Redesigning a nanobody against an AbiEii toxin

The target is the nucleotidyl transferase AbiEii toxin of a type IV toxin-antitoxin system from an unclassified Curtobacterium.

Target sequence: MQRRVASIALAATDDSGFALAGSGAIREHGFTARPTADVDLFTDRRDAGGFERALGDVIAQLASEGFVVAVARRFELFARLRVTLDGEVVEVDLGVDWRARQPVVLALGPVLDEYDAVSNKVAALFSRAEARDYLDVDAIRRSGRFSDAELLDGAAEHDDGFDRQLFAEALRQVRRIGSRRVREYGVTPAELAGVERRLTDWADEIEAAIGAEH

Starting nanobody, numbered sequentially rather than by an antibody scheme: QVQLVESGGGSVQAGGSLRLSCAASGKIDDDWVFGWFRQAPGKEREGVAALRLPFGFTYYADSVKGRFTVSLDNAKNTVYLQMNSLKPEDTALYYCAAVEPYHGRWSASYGYHYWGQGTQVTVSA

Predicted complex (target, then binder):
Amino acid sequence: MQRRVASIALAATDDSGFALAGSGAIREHGFTARPTADVDLFTDRRDAGGFERALGDVIAQLASEGFVVAVARRFELFARLRVTLDGEVVEVDLGVDWRARQPVVLALGPVLDEYDAVSNKVAALFSRAEARDYLDVDAIRRSGRFSDAELLDGAAEHDDGFDRQLFAEALRQVRRIGSRRVREYGVTPAELAGVERRLTDWADEIEAAIGAEH
Amino acid sequence: QVQLVESGGGSVQAGGSLRLSCAASGKIDDDWVFGWFRQAPGKEREGVAALRLPFGFTYYADSVKGRFTVSLDNAKNTVYLQMNSLKPEDTALYYCAAVEPYHGRWSASYGYHYWGQGTQVTVSA
């Protein structure tokens, strides 16, 4: 359902510069396979009139496909939709965000370039530290498609408050994630322990590198 | 729905101190970002300081680092901006802002959803 909703919403916003972002973009680039009920669509255009038109088109197109659409939140350049069909619920966010690169066209339509999607995910771990962010950042690192330096530099470009020492502190908070919190993603306690070990080791490496610079 | 109300502005001589308060009505969740912005006449609004939950990370514009401190009192749902060693260049209308979705640059005003009405700070030489 999530991928179908994403495909419809992307088609409805084709000429407004929206691209799939967040966990959906990470999955579409092949870093993860975990389920998500979120659809995040972001454009780099700060045009309130264009945003309102794009939002209306998404709502109309989803409704025409038989979904029940409710607007849960609405701000000038942000909207959160609750999209329901047959008892399943998908949350759709539409918003404005900065990006370094042009979106790429994948199976669902426009998707953030992997550099932007990955950098945003590392920045999300830094700033909000949700269980899924640790799982996704661990998966991204294990893919070997980005070096640790690239991950840190990308996060710093995407979050102007990024700090390597504070990020290392955020990485260590993985220890507070209970196995129950990740069970919905199909993660076993043993797998979570592996994630904890790898991210704690990375935090140690970051702090050691900072110390060597002084 | 959240409403933000600033207070604590006023006039002070250079070298003085002021503490701004931003009272939030409504529930503040673990993932909120609070920002302080300022706008001098004829200038663009600029980010001054921010506090990000859940870790309580703080960020500062270079022009205020070491002089200003942002903090949160959860019990009072109130964000503070302590401003020390004030300079005439700090004269501006100060706004409190907040956003429930965390993602974005802390200094980018377009990323914040809730805004206060502003409180005036005037620093005389």

Every structure and binding outcome here is a prediction from modelled complexes, not a measurement.

Which way does predicted binding move with H103F/R105K? In the binder's CDR3 loop, H103 hydrogen-bonds to target D97 and rests against N120, while R105 lies against target W98 and D160 and bonds to the backbone of E157. There is no clear movement, so the starting sequence remains the working design. F103 loses the hydrogen bond and only grazes the target, whereas K105 keeps arginine's contacts and adds a salt bridge to D160. Elsewhere, binder F55 loses target A170, and binder W106 its backbone bond to D160. The gain may offset the losses.

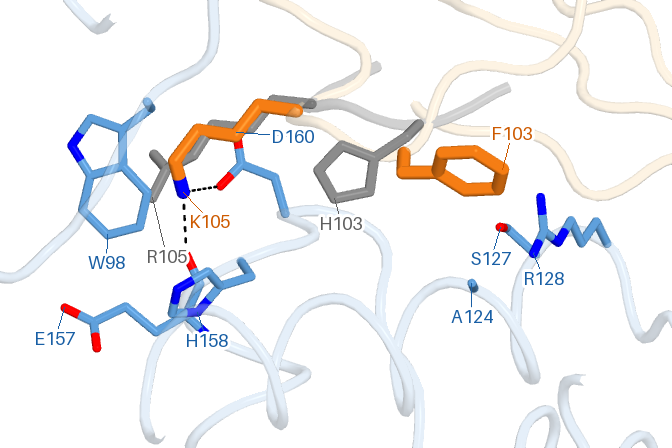
H103F/R105K, with old side chains in gray, new ones in orange, and target residues including W98, A124, R128 and D160 in blue. The close-ups each come from a single predicted structure, whose polar contacts are dashed; the description keeps to bonds found in a majority of the models.

Is Y110E worse at binding than the working design? Binder Y110 sits against target R46 and V96. Yes, it is predicted to be worse, and tyrosine stays. Glutamate still touches R46 but forms no salt bridge with it and loses V96, suggesting that a broad ring suits this patch better than a negative charge.

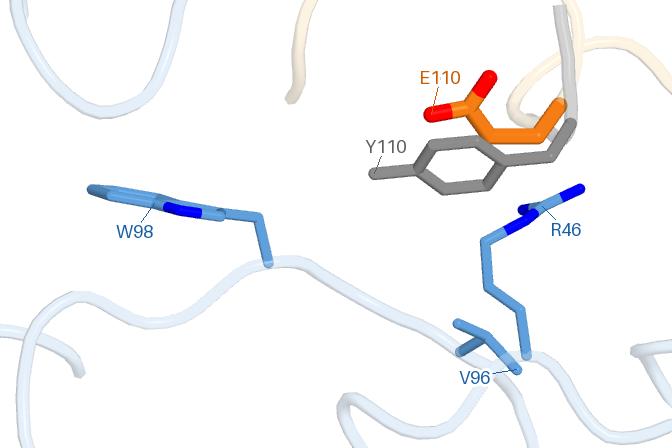
Y110E beside target R46, V96 and W98.

Would the nanobody bind better or worse after E100D? Its E100 forms a salt bridge with target R73. Neither: predicted binding is similar, and the replacement is not kept. Aspartate, one carbon shorter, hardly reaches R73, and binder H103 slips off target N120. The bridge may contribute little, as is common where water competes for charges.

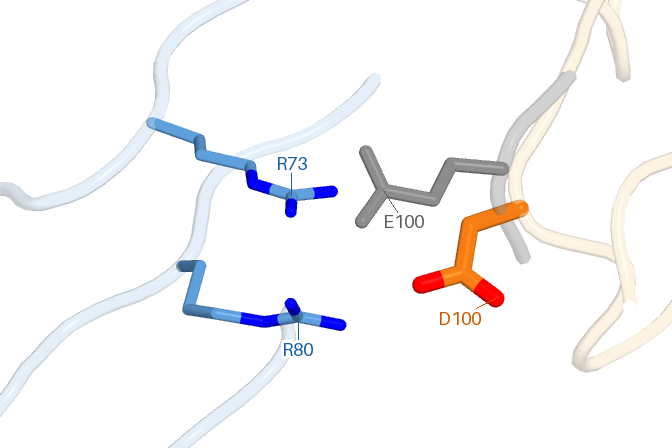
E100D near target R73 and R80.

Does H103Q, replacing the histidine that meets target D97 and N120, improve binding? No, modelled binding stays about the same, and histidine remains. Glutamine trades both contacts for one with target F42. As with phenylalanine earlier, losing the D97 hydrogen bond appears tolerable.

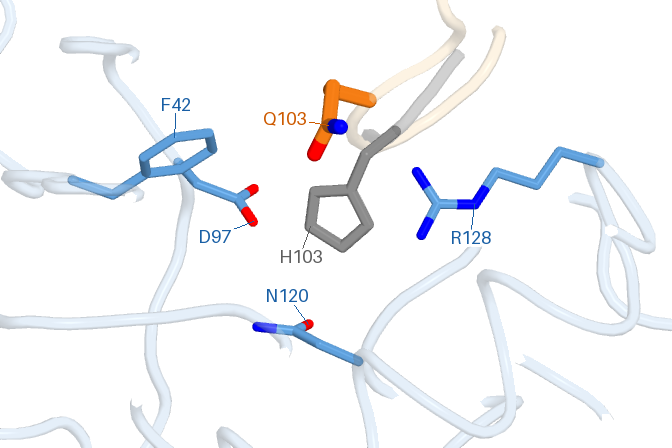
H103Q among target F42, D97, N120 and R128.

Would P54I hurt the binder's grip? This CDR2 proline leans on target R128. No, it is predicted to improve it, and P54I enters the working design. Isoleucine leans on the same arginine, so the contacts do not explain the gain. It might fit arginine's hydrocarbon stem better, or removing proline might let the loop relax.

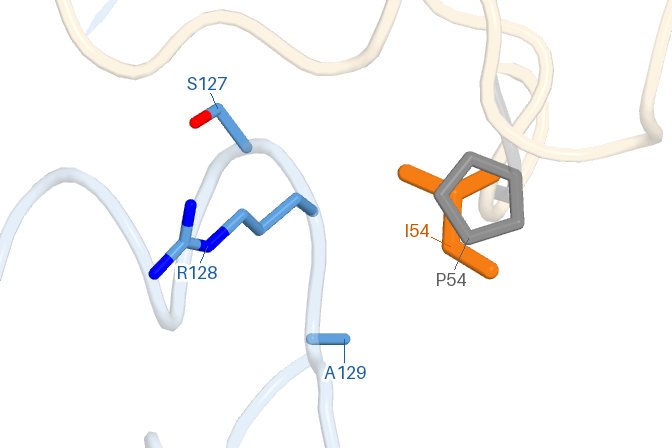
P54I next to target S127, R128 and A129.

In which direction does S107Q shift binding? Binder S107, in CDR3, hydrogen-bonds to target D160. Predicted binding deteriorates, so serine stays. Glutamine loses the bond and only brushes D160. Although it can also donate hydrogen bonds, it is probably too long to put a donor where serine holds its hydroxyl.

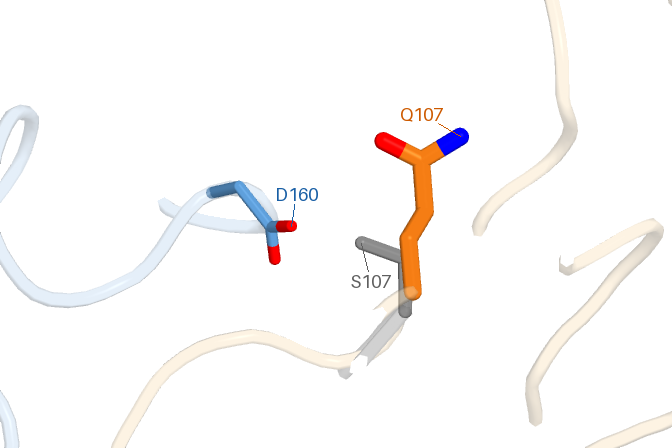
S107Q beside target D160.

Is Y102L/R105L a weaker binder than the working design? The backbone of binder Y102 hydrogen-bonds to target S127, and R105 contacts target W98, E157 and D160. No, it is predicted to be equivalent, and neither replacement is kept. L102 makes only glancing contact with S127, while L105 settles along target H158, D159 and D160. That packing may compensate for the lost hydrogen bonds, or those bonds may matter little.

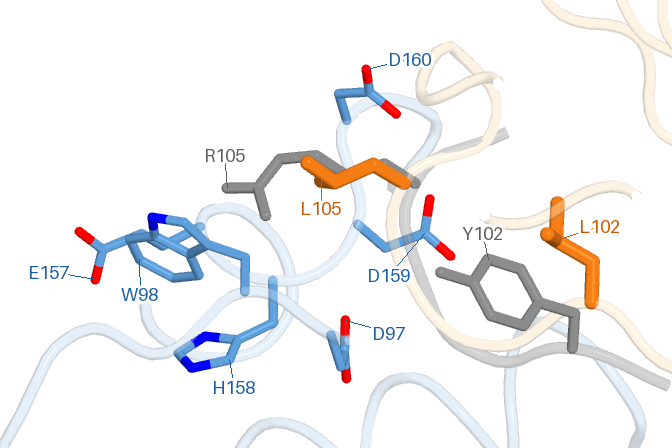
Y102L/R105L with target D97, W98 and E157 through D160.

Would binding be better or worse after R52Q/F57K? In CDR2, R52 rests on target F126 and S127 and forms a salt bridge with D159, while binder F57 nestles against target F126 and L166. Worse, according to the prediction, so both are dropped. Q52 and K57 only skim the surface, and binder F55 shifts from target Q173 to F126. A new backbone bond between binder G104 and target D160 is apparently not enough. Losing the salt bridge or putting a charge on a hydrophobic patch could each be responsible.

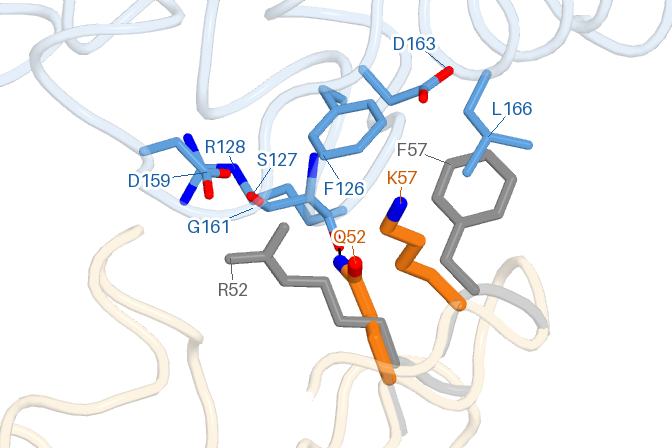
R52Q/F57K with target residues including F126, S127, D159 and L166.

Does R105S/G111K make the nanobody bind better? Its R105 spans target W98, E157 and D160, whereas G111 has no lasting contact. Yes, predicted binding goes up, and both replacements join P54I in the working design. S105 tucks against D160 and hydrogen-bonds to its backbone, and K111 forms a salt bridge with target D97. A charge pair from a previously idle position is an appealing explanation, but neither replacement is tested alone.

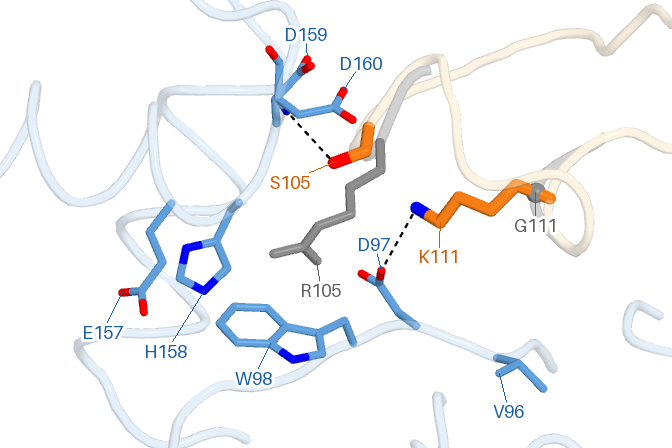
R105S/G111K with target residues including D97, W98 and D160.

Would G104L loosen the binder's hold? Its G104 lies at the edge of contact with target H158 and D159. No, binding is expected to hold steady, and glycine is retained. Leucine merely grazes target S127 and D159, so its bulk seems to find no pocket. Binder P101 gains contact with target R128, and binder H103 bonds to target N120, without evident benefit.

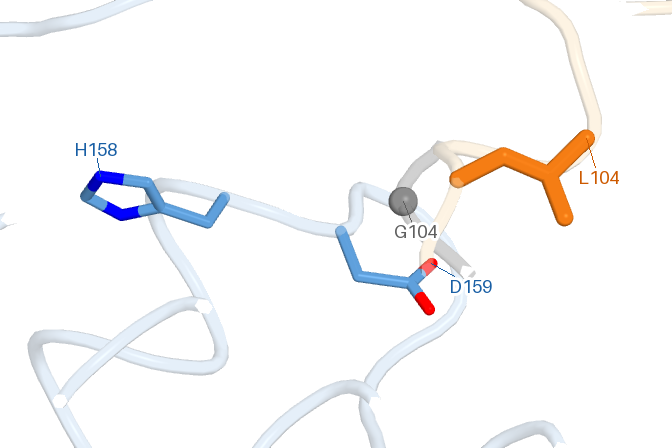
G104L near target H158 and D159.

Which way does binding go with F55L/F57W? Binder F55 fits against target A129, A170 and Q173, and F57 against target F126 and L166. It goes down in the prediction, and both phenylalanines stay. L55 keeps only Q173, while W57 retains its predecessor's partners and adds A170. Leucine may underfill the space by the two alanines, although tryptophan could also be an awkward fit.

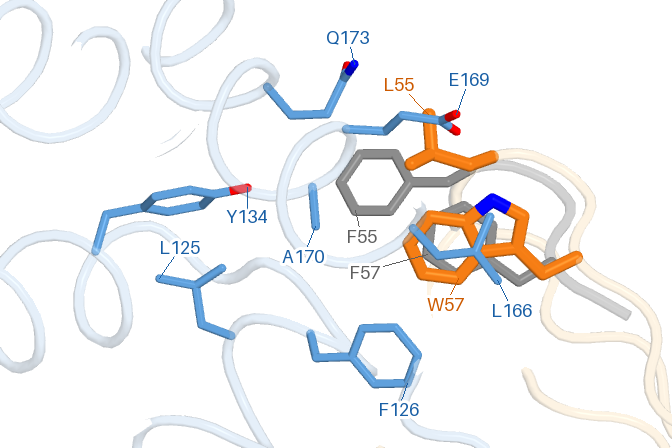
F55L/F57W with target residues including F126, L166, A170 and Q173.

Is Y59G/S105H worse than the working design? Binder Y59 lies against target F126 and G161, and S105 bonds to the backbone of target D160. No, computed binding is about equal, and the working design is unchanged. Glycine gives up tyrosine's contacts, but H105 bonds to the backbones of target E157 and D160 and lies along H158 through D160. Either Y59 is dispensable or histidine makes up for its loss.

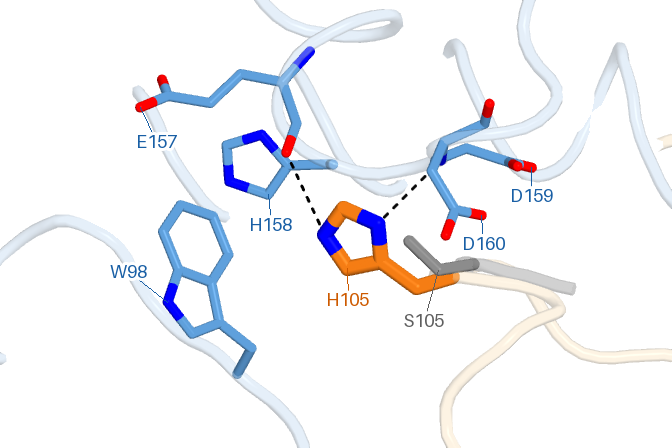
S105H beside target W98 and E157 through D160.

Would the nanobody bind better or worse with F55Y/Y114F? Its F55 touches target A129, A170 and Q173, and its Y114 touches target F75. Far worse, the model predicts, so neither is carried forward. Both new rings keep the same partners, though binder W106 loses a hydrogen bond to target D160. These contacts hardly explain so large a drop. Burying a hydroxyl beside the alanines may be costly, but removing one at position 114 could also matter.

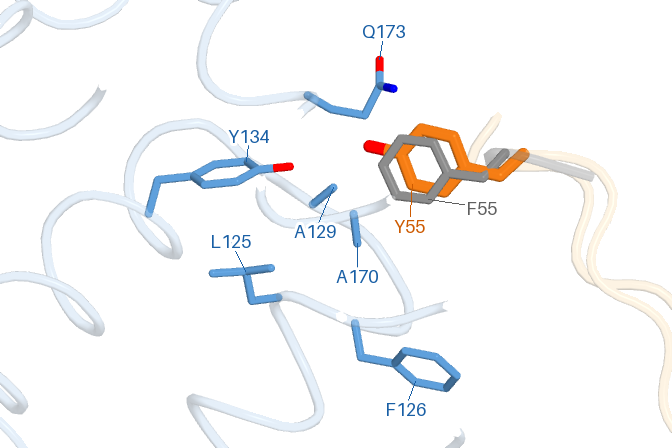
F55Y among target residues including A129, A170 and Q173.

Does F57L/S105L strengthen binding? Binder F57 covers target F126 and L166, while S105 holds the backbone of target D160. No, predicted binding is far worse, and the pair is discarded. L57 loses L166 and scarcely reaches F126, and binder F55 loses target A170. L105 exchanges the hydrogen bond for packing along target H158 through D160. Leucine at 105 was tolerated earlier in a different background, so suspicion falls mainly on the missing ring at 57.

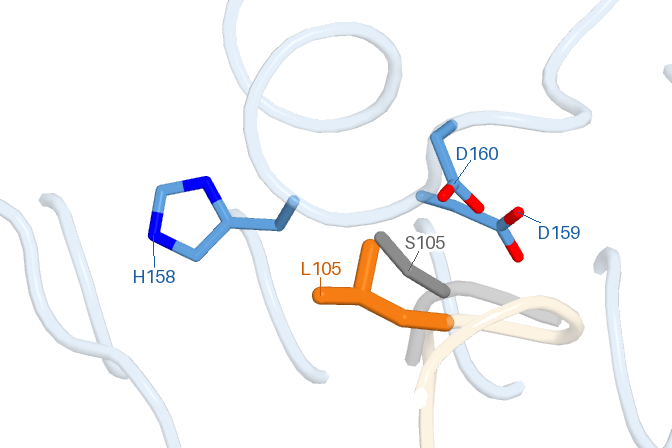
S105L against target H158, D159 and D160.

Would S105E/K111R hurt the grip? Binder S105 and K111 engage target D160 and D97, respectively. Yes, it is predicted to weaken binding, so serine and lysine remain. Arginine preserves the D97 salt bridge, but glutamate brings a negative charge close to D160, making repulsion the likelier cause. Contacts gained by binder P101 and H103 with target R128 and N120 do not rescue the design.

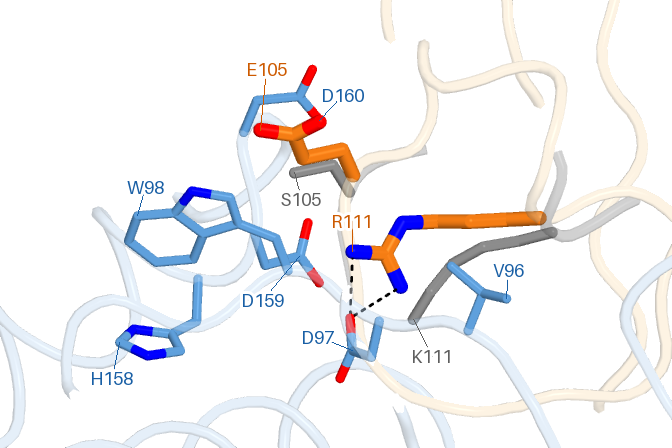
S105E/K111R with target residues including D97, D159 and D160.

In which direction does binding move with D31S/Y102Q? Binder D31, in CDR1, has no persistent contact in the working design, and Y102 bonds through its backbone to target S127. Predicted binding improves greatly, and both replacements are kept. S31 still has no stable partner and Q102 keeps the backbone bond, while binder P101 and H103 gain packing against target R128 and D97, respectively. These modest changes leave the size of the gain unexplained. D31 lies near target E130 in the starting complex, so removing its charge may ease repulsion, but the two replacements cannot be separated.

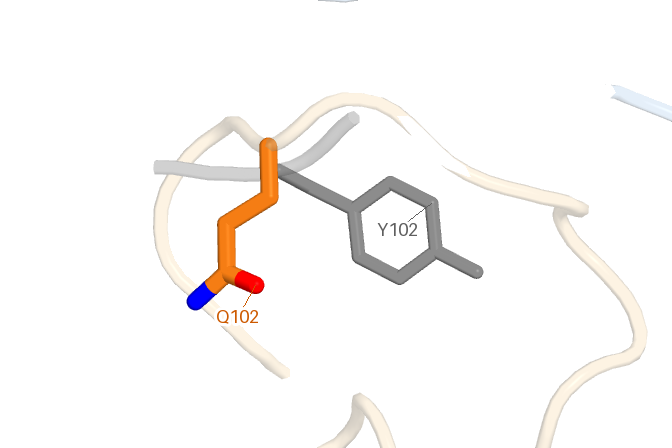
Y102Q, with no target residue near enough to be drawn.

The best design overall carries D31S/P54I/Y102Q/R105S/G111K and is predicted to bind far better than the start, with a confidently modelled interface.

Its sequence is: QVQLVESGGGSVQAGGSLRLSCAASGKIDDSWVFGWFRQAPGKEREGVAALRLIFGFTYYADSVKGRFTVSLDNAKNTVYLQMNSLKPEDTALYYCAAVEPQHGSWSASYKYHYWGQGTQVTVSA

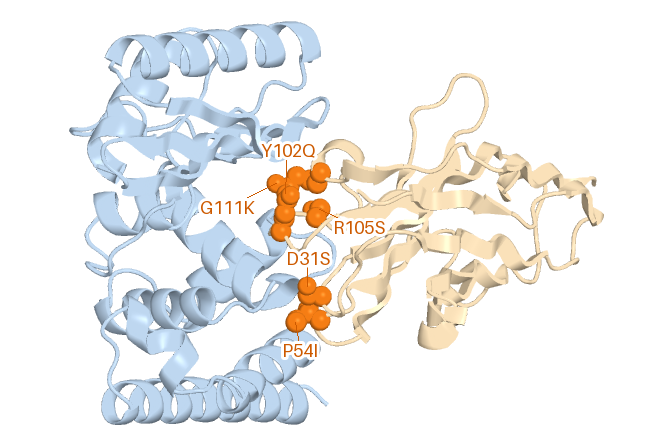
The whole final complex, with the target in pale blue, the binder in pale orange and side chains that differ from the start as orange spheres.

Against this target, the predictions favor phenylalanines at binder positions 55 and 57, covering the largely hydrophobic patch of target F126, A129, L166, A170 and Q173. Every design that changes either fares worse, though always with a second replacement present. Nearby, they favor isoleucine over proline at 54, and the best design retains R52 opposite target D159.

In CDR3, the predictions favor hydrogen-bond donors around target D160, supplied by binder S105, W106 and S107. Position 107 prefers serine to the longer glutamine, while 105 appears to accept several neutral or positive side chains. Binder Y110 covers target R46 and V96, and binder H113 and Y114 meet target F75. Lysine at 111, facing target D97, is favored together with S105, as is S31 together with Q102. Positions 100, 103 and 104 tolerate the replacements tried. What the predictions discourage is glutamate at 110, probably a negative charge at 105, and resizing the rings at 55 and 57 or making them more polar.